The target was a DUF2283 domain-containing protein from Actinomycetes, or possibly one domain of it, with this sequence: MQISYDAPADAAYIRLGGPLTPGQASQQLHSIQTPGGRGEITLDFDDAGHLLGVEVLSASAVLSPEVLAAATALD

The binder was a nanobody (VHH) of 124 residues, which started from this sequence: EVQLLESGGGEVQPGGSLRLSCAASGFTSLPKFMSWYRQAPGKQREWVSTIRLIGVAHYAESVKGRFTISRDNAKNTLYLQMSSLRAEDTAVYYCATTNRDYYGPPSETEFDYWGQGTLVTVKP

A model of the two together, with the target as the first chain:
Amino acid sequence: MQISYDAPADAAYIRLGGPLTPGQASQQLHSIQTPGGRGEITLDFDDAGHLLGVEVLSASAVLSPEVLAAATALD
Amino acid sequence: EVQLLESGGGEVQPGGSLRLSCAASGFTSLPKFMSWYRQAPGKQREWVSTIRLIGVAHYAESVKGRFTISRDNAKNTLYLQMSSLRAEDTAVYYCATTNRDYYGPPSETEFDYWGQGTLVTVKP
């Protein structure tokens, strides 16, 4: 399980397995607002309905500083 | 004022490669979705690919495995690496952006901003 963070976008991705391949994330449960409307979450699933990862928008408002500090820079 | 400026089009032999760029400016925040569309002569504009803020990408079946979309959020620039080009890939390629929540095959009516296009010609 790995967390990546893109500071210019203030977006994070929590990956449950290895790197996603093109087209693997074929289904989403999206536009999930966090408490207080501080951010947005999207869940990515494969064709079989397995959870692949979690996208977090406005990540600095949703993830703790400790979690963000442990994330790998995206790039 | 929001502007999208495509570049990188040109002529190429079948099987060749090209890399398109789209420089975005005037946005107050990064676009949630950035997409490539294309329009061949006499045809309707068709969706090619979309990339999300965190780099998760979606492709039309006709280009999957041959085209790679990417974005540089620090420069707010969108790219399309095209390889194994075919005559049917000849078209004007357009950059488009939206912040609307859209996770299906994107309708062009869902996109708020469009570039002027760059021509890609794959020789017969």

The site comprised strand residues of the target, including Y13, Q28, T42 and the acidic E40, D44 and E55, together with helical P8 and A9 and loop residues such as P22 and H30. From the binder's CDR2, R52 formed salt bridges with target D44 and E55, while I54 and V56 lay against target Y13. In CDR1, K32 paired with target E40, and in CDR3, Y103 rested on target Q28, H30 and T42.

Numbering runs sequentially along each chain and follows no antibody scheme, and all mutations were in the binder. Every structure and effect described here was predicted, and none rests on a binding measurement.

## Step 1: Y59→N

The Y59→N variant was predicted to bind better than the start and became the best design so far. The tyrosine, in CDR2, had leaned on target P22, which the smaller asparagine only grazed. Nearby, however, binder A57 gained a backbone-to-backbone hydrogen bond with target G23. Removing the ring may have let the two main chains approach each other.

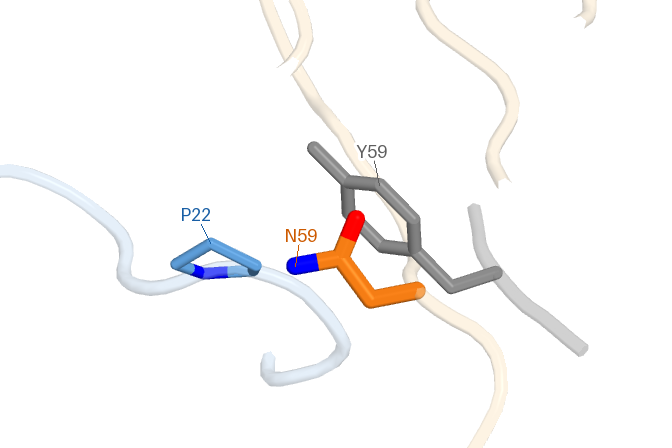
Y59→N beside target P22, with the old side chain in gray, the new one in orange and the target in blue. Throughout, dashed lines are the polar contacts of just the one model drawn; the text counts only contacts that most of the models share.

## Step 2: K32→H + R52→N

With K32→H + R52→N, the design was far inferior by the score to the best design so far. It could not be placed on the target with confidence, so its new contacts were unknown. Both original residues had formed salt bridges, K32 with target E40 and R52 with target D44 and E55. Asparagine is neutral and histidine mostly so, which made lost charge pairing a likely cause, although neither mutation could be singled out.

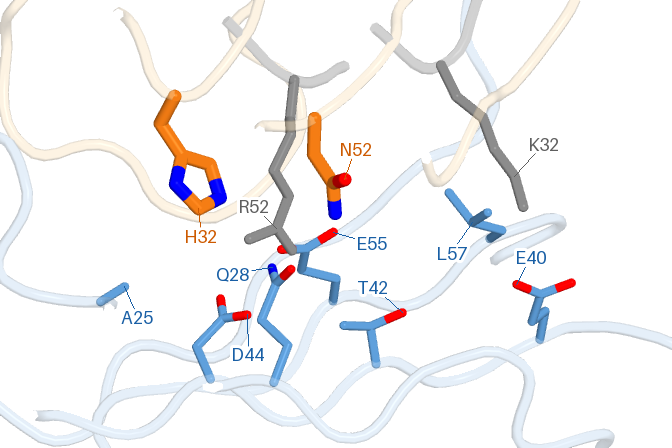
K32→H + R52→N, shown with target residues including E40, D44, E55 and L57.

## Step 3: R52→H + V56→W

The combination R52→H + V56→W was predicted to bind far worse and was set aside. No reliable binding mode emerged. Histidine probably lacked the reach and charge that R52 had offered target D44 and E55, while tryptophan may have been too large for the place V56 had occupied against target Y13.

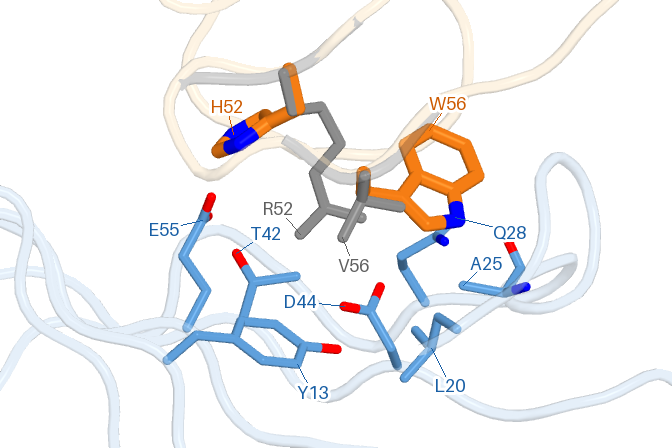
R52→H + V56→W laid onto the earlier design's pose, near target Y13, D44 and E55.

## Step 4: R52→Y + V56→I

Pairing R52→Y + V56→I gave a design that was far inferior by the score, with no dependable model of the complex. Tyrosine can donate a hydrogen bond but cannot replace arginine's salt bridges to the target's acids. That seemed a greater disturbance than adding one carbon beside target Y13, though this step did not separate the two.

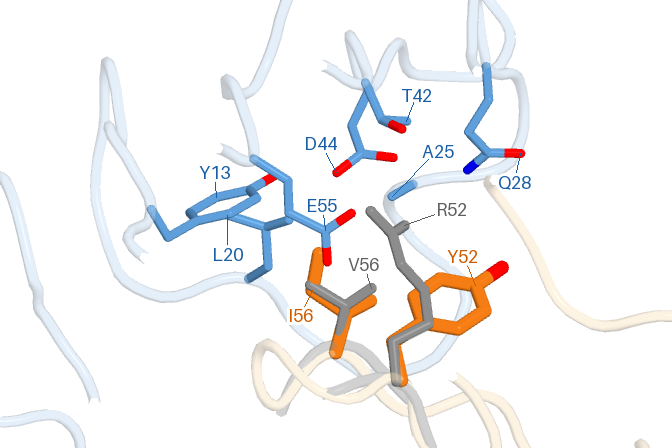
R52→Y + V56→I superimposed on the earlier pose, with target Y13, Q28, D44 and E55.

## Step 5: Y103→T

On its own, Y103→T was predicted to bind worse and was not kept. The tyrosine had covered target Q28, H30 and T42 and hydrogen-bonded to T42, whereas threonine made only glancing contact with target S26, Q28 and H30. Binder Y102 gained a backbone hydrogen bond to target H30, apparently too little to offset what the shorter side chain gave up.

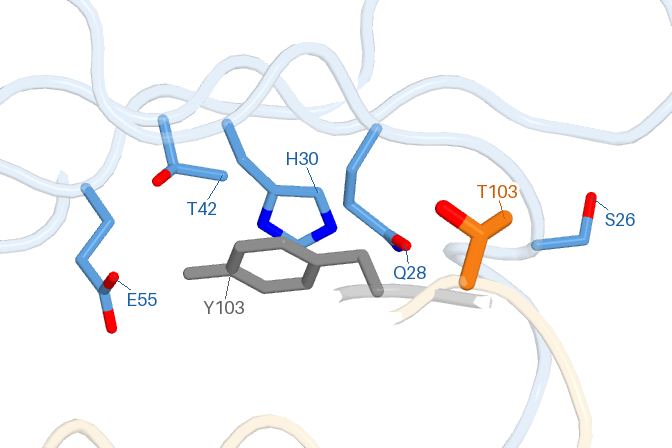
Y103→T among target S26, Q28, H30, T42 and E55.

## Step 6: N59→F + Y103→R

The variant carrying N59→F + Y103→R was inferior by the score. Phenylalanine put a ring back against target P22, and the backbone bond between binder A57 and target G23 disappeared, mirroring step 1. Arginine kept contact with target H30 but not with Q28 or T42. Elsewhere, binder L53 gained packing against target A9, and binder N73 lost its packing against target D6. Either mutation could have contributed to the decline.

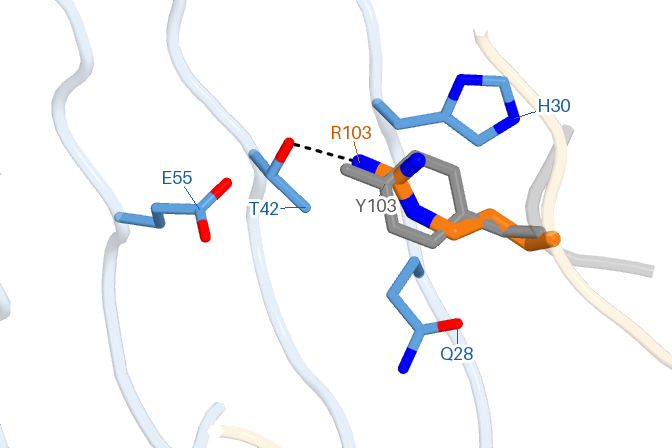
Y103→R with target Q28, H30, T42 and E55.

## Step 7: A57→V + H58→Y

Predicted binding was far worse after A57→V + H58→Y, and the binder's position on the target became uncertain. Both original residues had met target G23, A57 through its backbone hydrogen bond and H58 through packing. A branched valine or a longer aromatic side chain might have disturbed this close approach, but there were no trustworthy new contacts to confirm it.

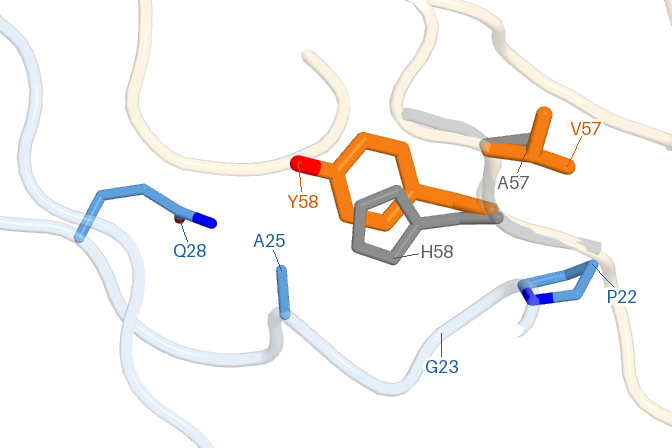
A57→V + H58→Y overlaid on the earlier pose, beside target P22, G23, A25 and Q28.

## Step 8: I54→T

The single mutation I54→T left the design far inferior by the score, without a credible bound arrangement. Isoleucine had nestled against target A11, Y13 and E55. Threonine is similarly branched but smaller and polar, so the result suggested that this patch needed a substantial hydrocarbon side chain.

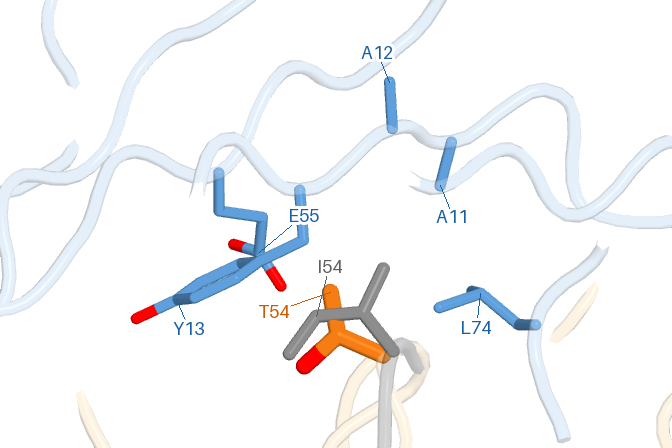
I54→T placed on the earlier pose, with target A11, A12, Y13, E55 and L74.

## Step 9: I54→D

With I54→D, the nanobody was predicted to bind far worse, and its placement was unresolved. Aspartate would offer little nonpolar surface to target A11 and Y13. It would also bring a negative charge close to target E55, plausibly adding repulsion to the loss of isoleucine's packing.

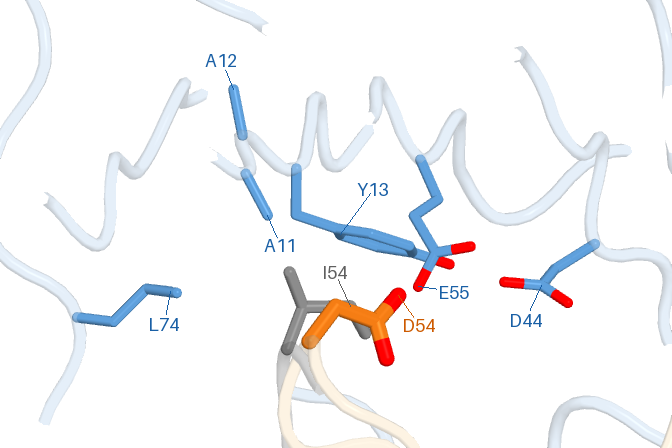
I54→D laid onto the earlier pose, near target A11, Y13, D44 and E55.

## Step 10: I54→K + Y103→T

The double mutant I54→K + Y103→T proved far inferior by the score and yielded no reliable complex. Y103→T alone had done less harm in step 5, which implicated the lysine in the further decline. Even with target E55 nearby, a positive charge seemed a poor substitute for hydrophobic contact with target A11 and Y13.

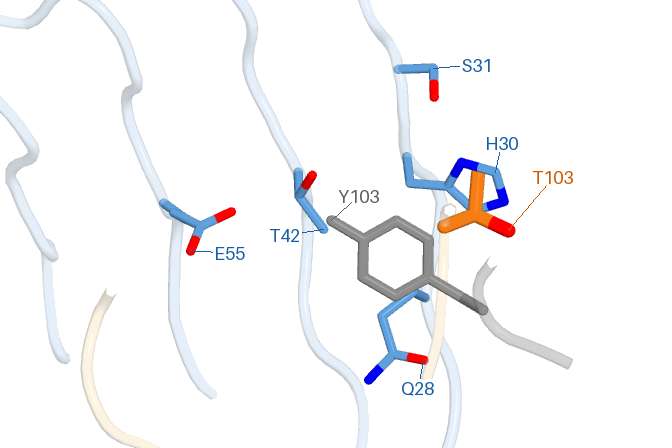
Y103→T in the variant superimposed on the earlier pose, with target Q28, H30, S31 and T42.

## Step 11: V56→W

Made alone, V56→W was predicted to bind far worse. Valine had fitted against target Y13, but no convincing placement was found for the tryptophan variant, perhaps because its large indole ring crowded the space. This mutation could therefore have sufficed for the result of step 3, leaving the effect of R52→H undetermined.

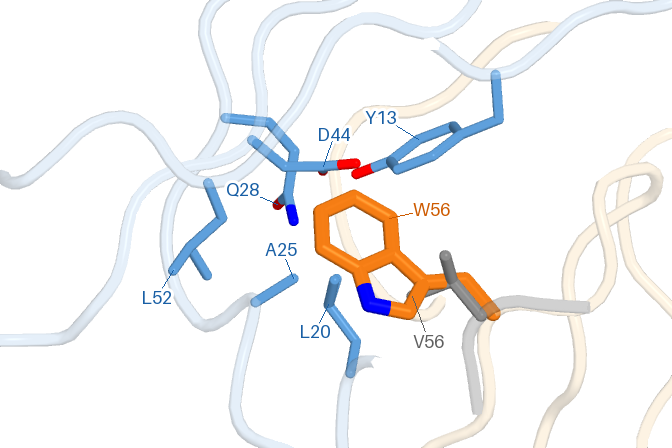
V56→W overlaid on the earlier pose, among target Y13, L20, A25 and D44.

## Step 12: V56→I + Y103→D

Together, V56→I + Y103→D were superior by the score, and both were carried into the best design so far. Isoleucine preserved valine's contact with target Y13 while adding a little nonpolar bulk. Aspartate gave up the tyrosine's packing and its bond to target T42, but formed a hydrogen bond with target H30. That polar contact may have compensated in a way threonine's side chain had not, although the gain could not be assigned to either mutation. The tolerance of I56 here also pointed to R52→Y as the likelier problem in step 4.

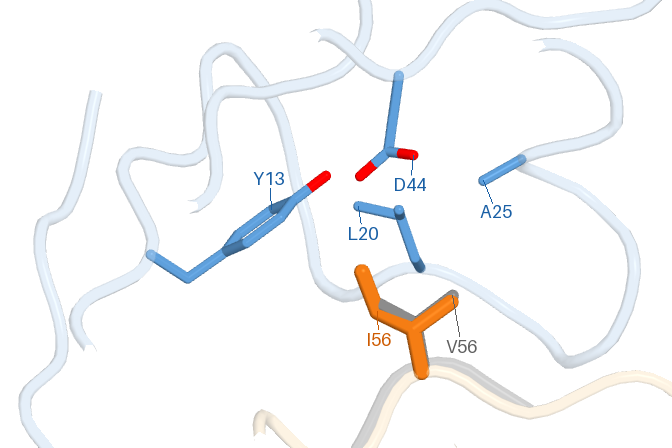
V56→I with target Y13, L20, A25 and D44.

## Step 13: I54→L + H58→W

The I54→L + H58→W variant was predicted to bind better and took over as the best design so far. Leucine retained the contacts with target A11, A12, Y13 and E55, though not the one with target L74. Histidine had touched target G23 and hydrogen-bonded to the backbone of target A25, whereas tryptophan lay against target Q28.

Binder R52 also gained packing against target Q28 and E55, and binder I56 against target A25. In exchange, R52 lost its salt bridge to target D44, and binder D101 and D103 lost their hydrogen bonds to target S31 and H30, respectively. The added packing appeared to outweigh these polar losses, but each mutation's share was unknown.

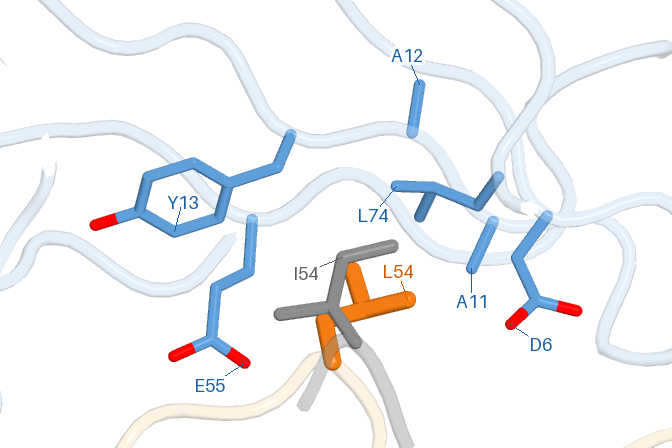
I54→L surrounded by target D6, A11, A12, Y13, E55 and L74.

## Step 14: L54→I + A57→S

Introducing L54→I + A57→S made the design inferior by the score, so L54 and A57 stayed. Isoleucine regained target L74, and serine kept the backbone bond to target G23. Binder R52 recovered its salt bridge with target D44, binder W58 met target G23, and binder N73 met target A9, but R52 and W58 both left target Q28. The contacts at the mutated positions did not explain the decline, which may instead have reflected the lost packing around Q28.

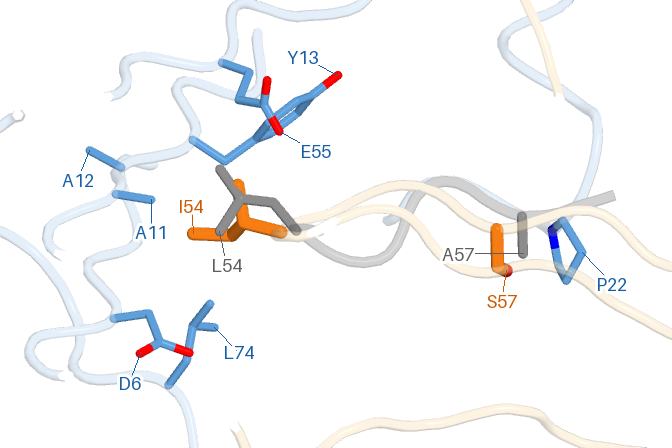
L54→I + A57→S, shown with target A11, Y13, P22, E55 and L74.

## Step 15: N59→Y + D103→T

After N59→Y + D103→T, predicted binding was far worse and the complex could not be modelled reliably. N59 had only brushed target P22, while D103 had rested against target Q28 and hydrogen-bonded to its backbone. Tyrosine at 59 and threonine at 103 had each been the poorer option in an earlier single comparison, so both may have contributed.

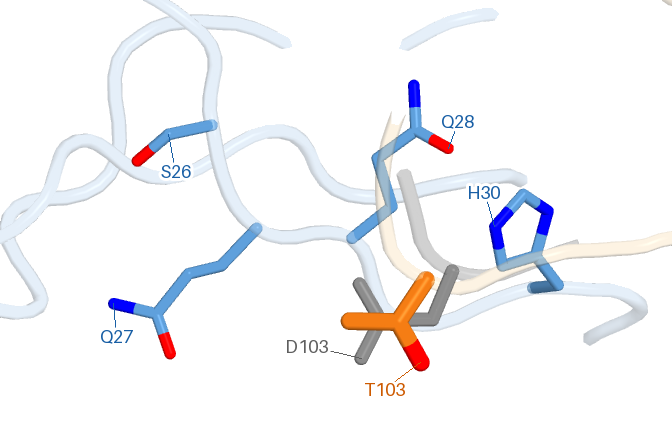
D103→T beside target S26, Q27, Q28 and H30.

## Step 16: R52→E

The charge reversal R52→E was far inferior by the score, and no well-defined binding mode remained. Arginine had lain against target Q28 and E55 and formed a salt bridge with the latter. Glutamate would put a negative charge near target D44 and E55, most likely replacing attraction with repulsion.

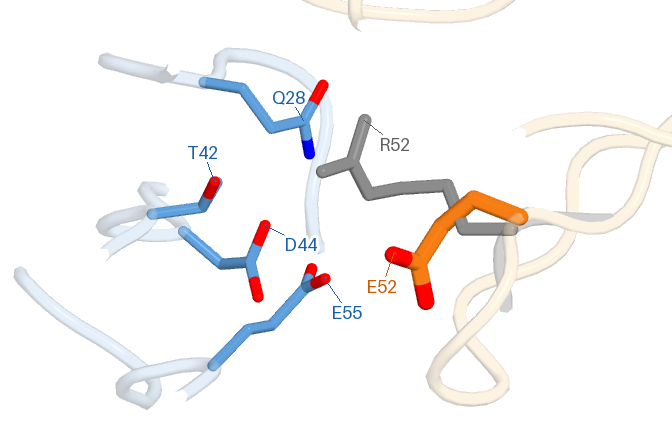
R52→E laid onto the earlier pose, with target Q28, T42, D44 and E55.

## The resulting design and the target's preferences

The best design overall came from step 13 and carried I54→L + V56→I + H58→W + Y59→N + Y103→D. It was predicted to bind far better than the start, with a confidently modelled interface, and had this sequence: EVQLLESGGGEVQPGGSLRLSCAASGFTSLPKFMSWYRQAPGKQREWVSTIRLLGIAWNAESVKGRFTISRDNAKNTLYLQMSSLRAEDTAVYYCATTNRDYDGPPSETEFDYWGQGTLVTVKP

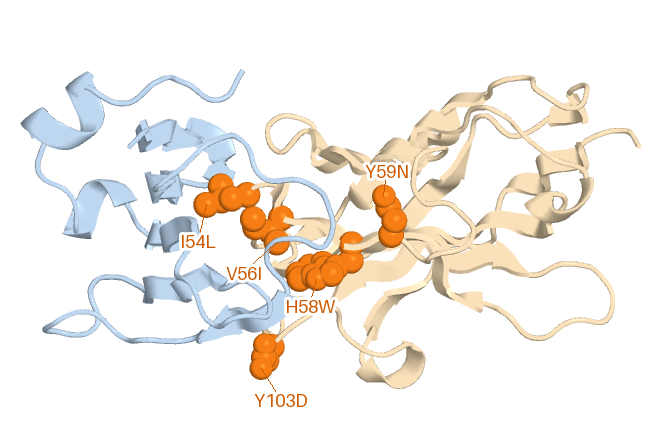
The whole final complex, with the target in pale blue, the binder in pale orange and the side chains that differ from the start as orange spheres.

The predictions favored an interface carried chiefly by CDR2, with a positive charge beside a patch of aliphatic side chains. Arginine at binder position 52 paired with target E55, and every variant lacking it fared far worse, though only glutamate was tried alone. Position 54 called for leucine or isoleucine against target A11, A12 and Y13, and polar or charged replacements were strongly disfavored. Position 56 accepted valine or isoleucine against target Y13, but not tryptophan.

Around this core, the predictions favored a small residue at 57, with its backbone bonded to target G23, and asparagine over an aromatic ring at 59. Binder W58 and D103 both engaged target Q28 in the best design, although each had arrived with a second mutation, and threonine at 103 appeared only in inferior variants. Binder K32 kept its salt bridge to target E40 but was never changed in isolation. Overall, the favored binder met the target's acids with positive charge, covered the Y13 patch with medium-sized hydrophobic residues and avoided crowding the loop at target P22 and G23.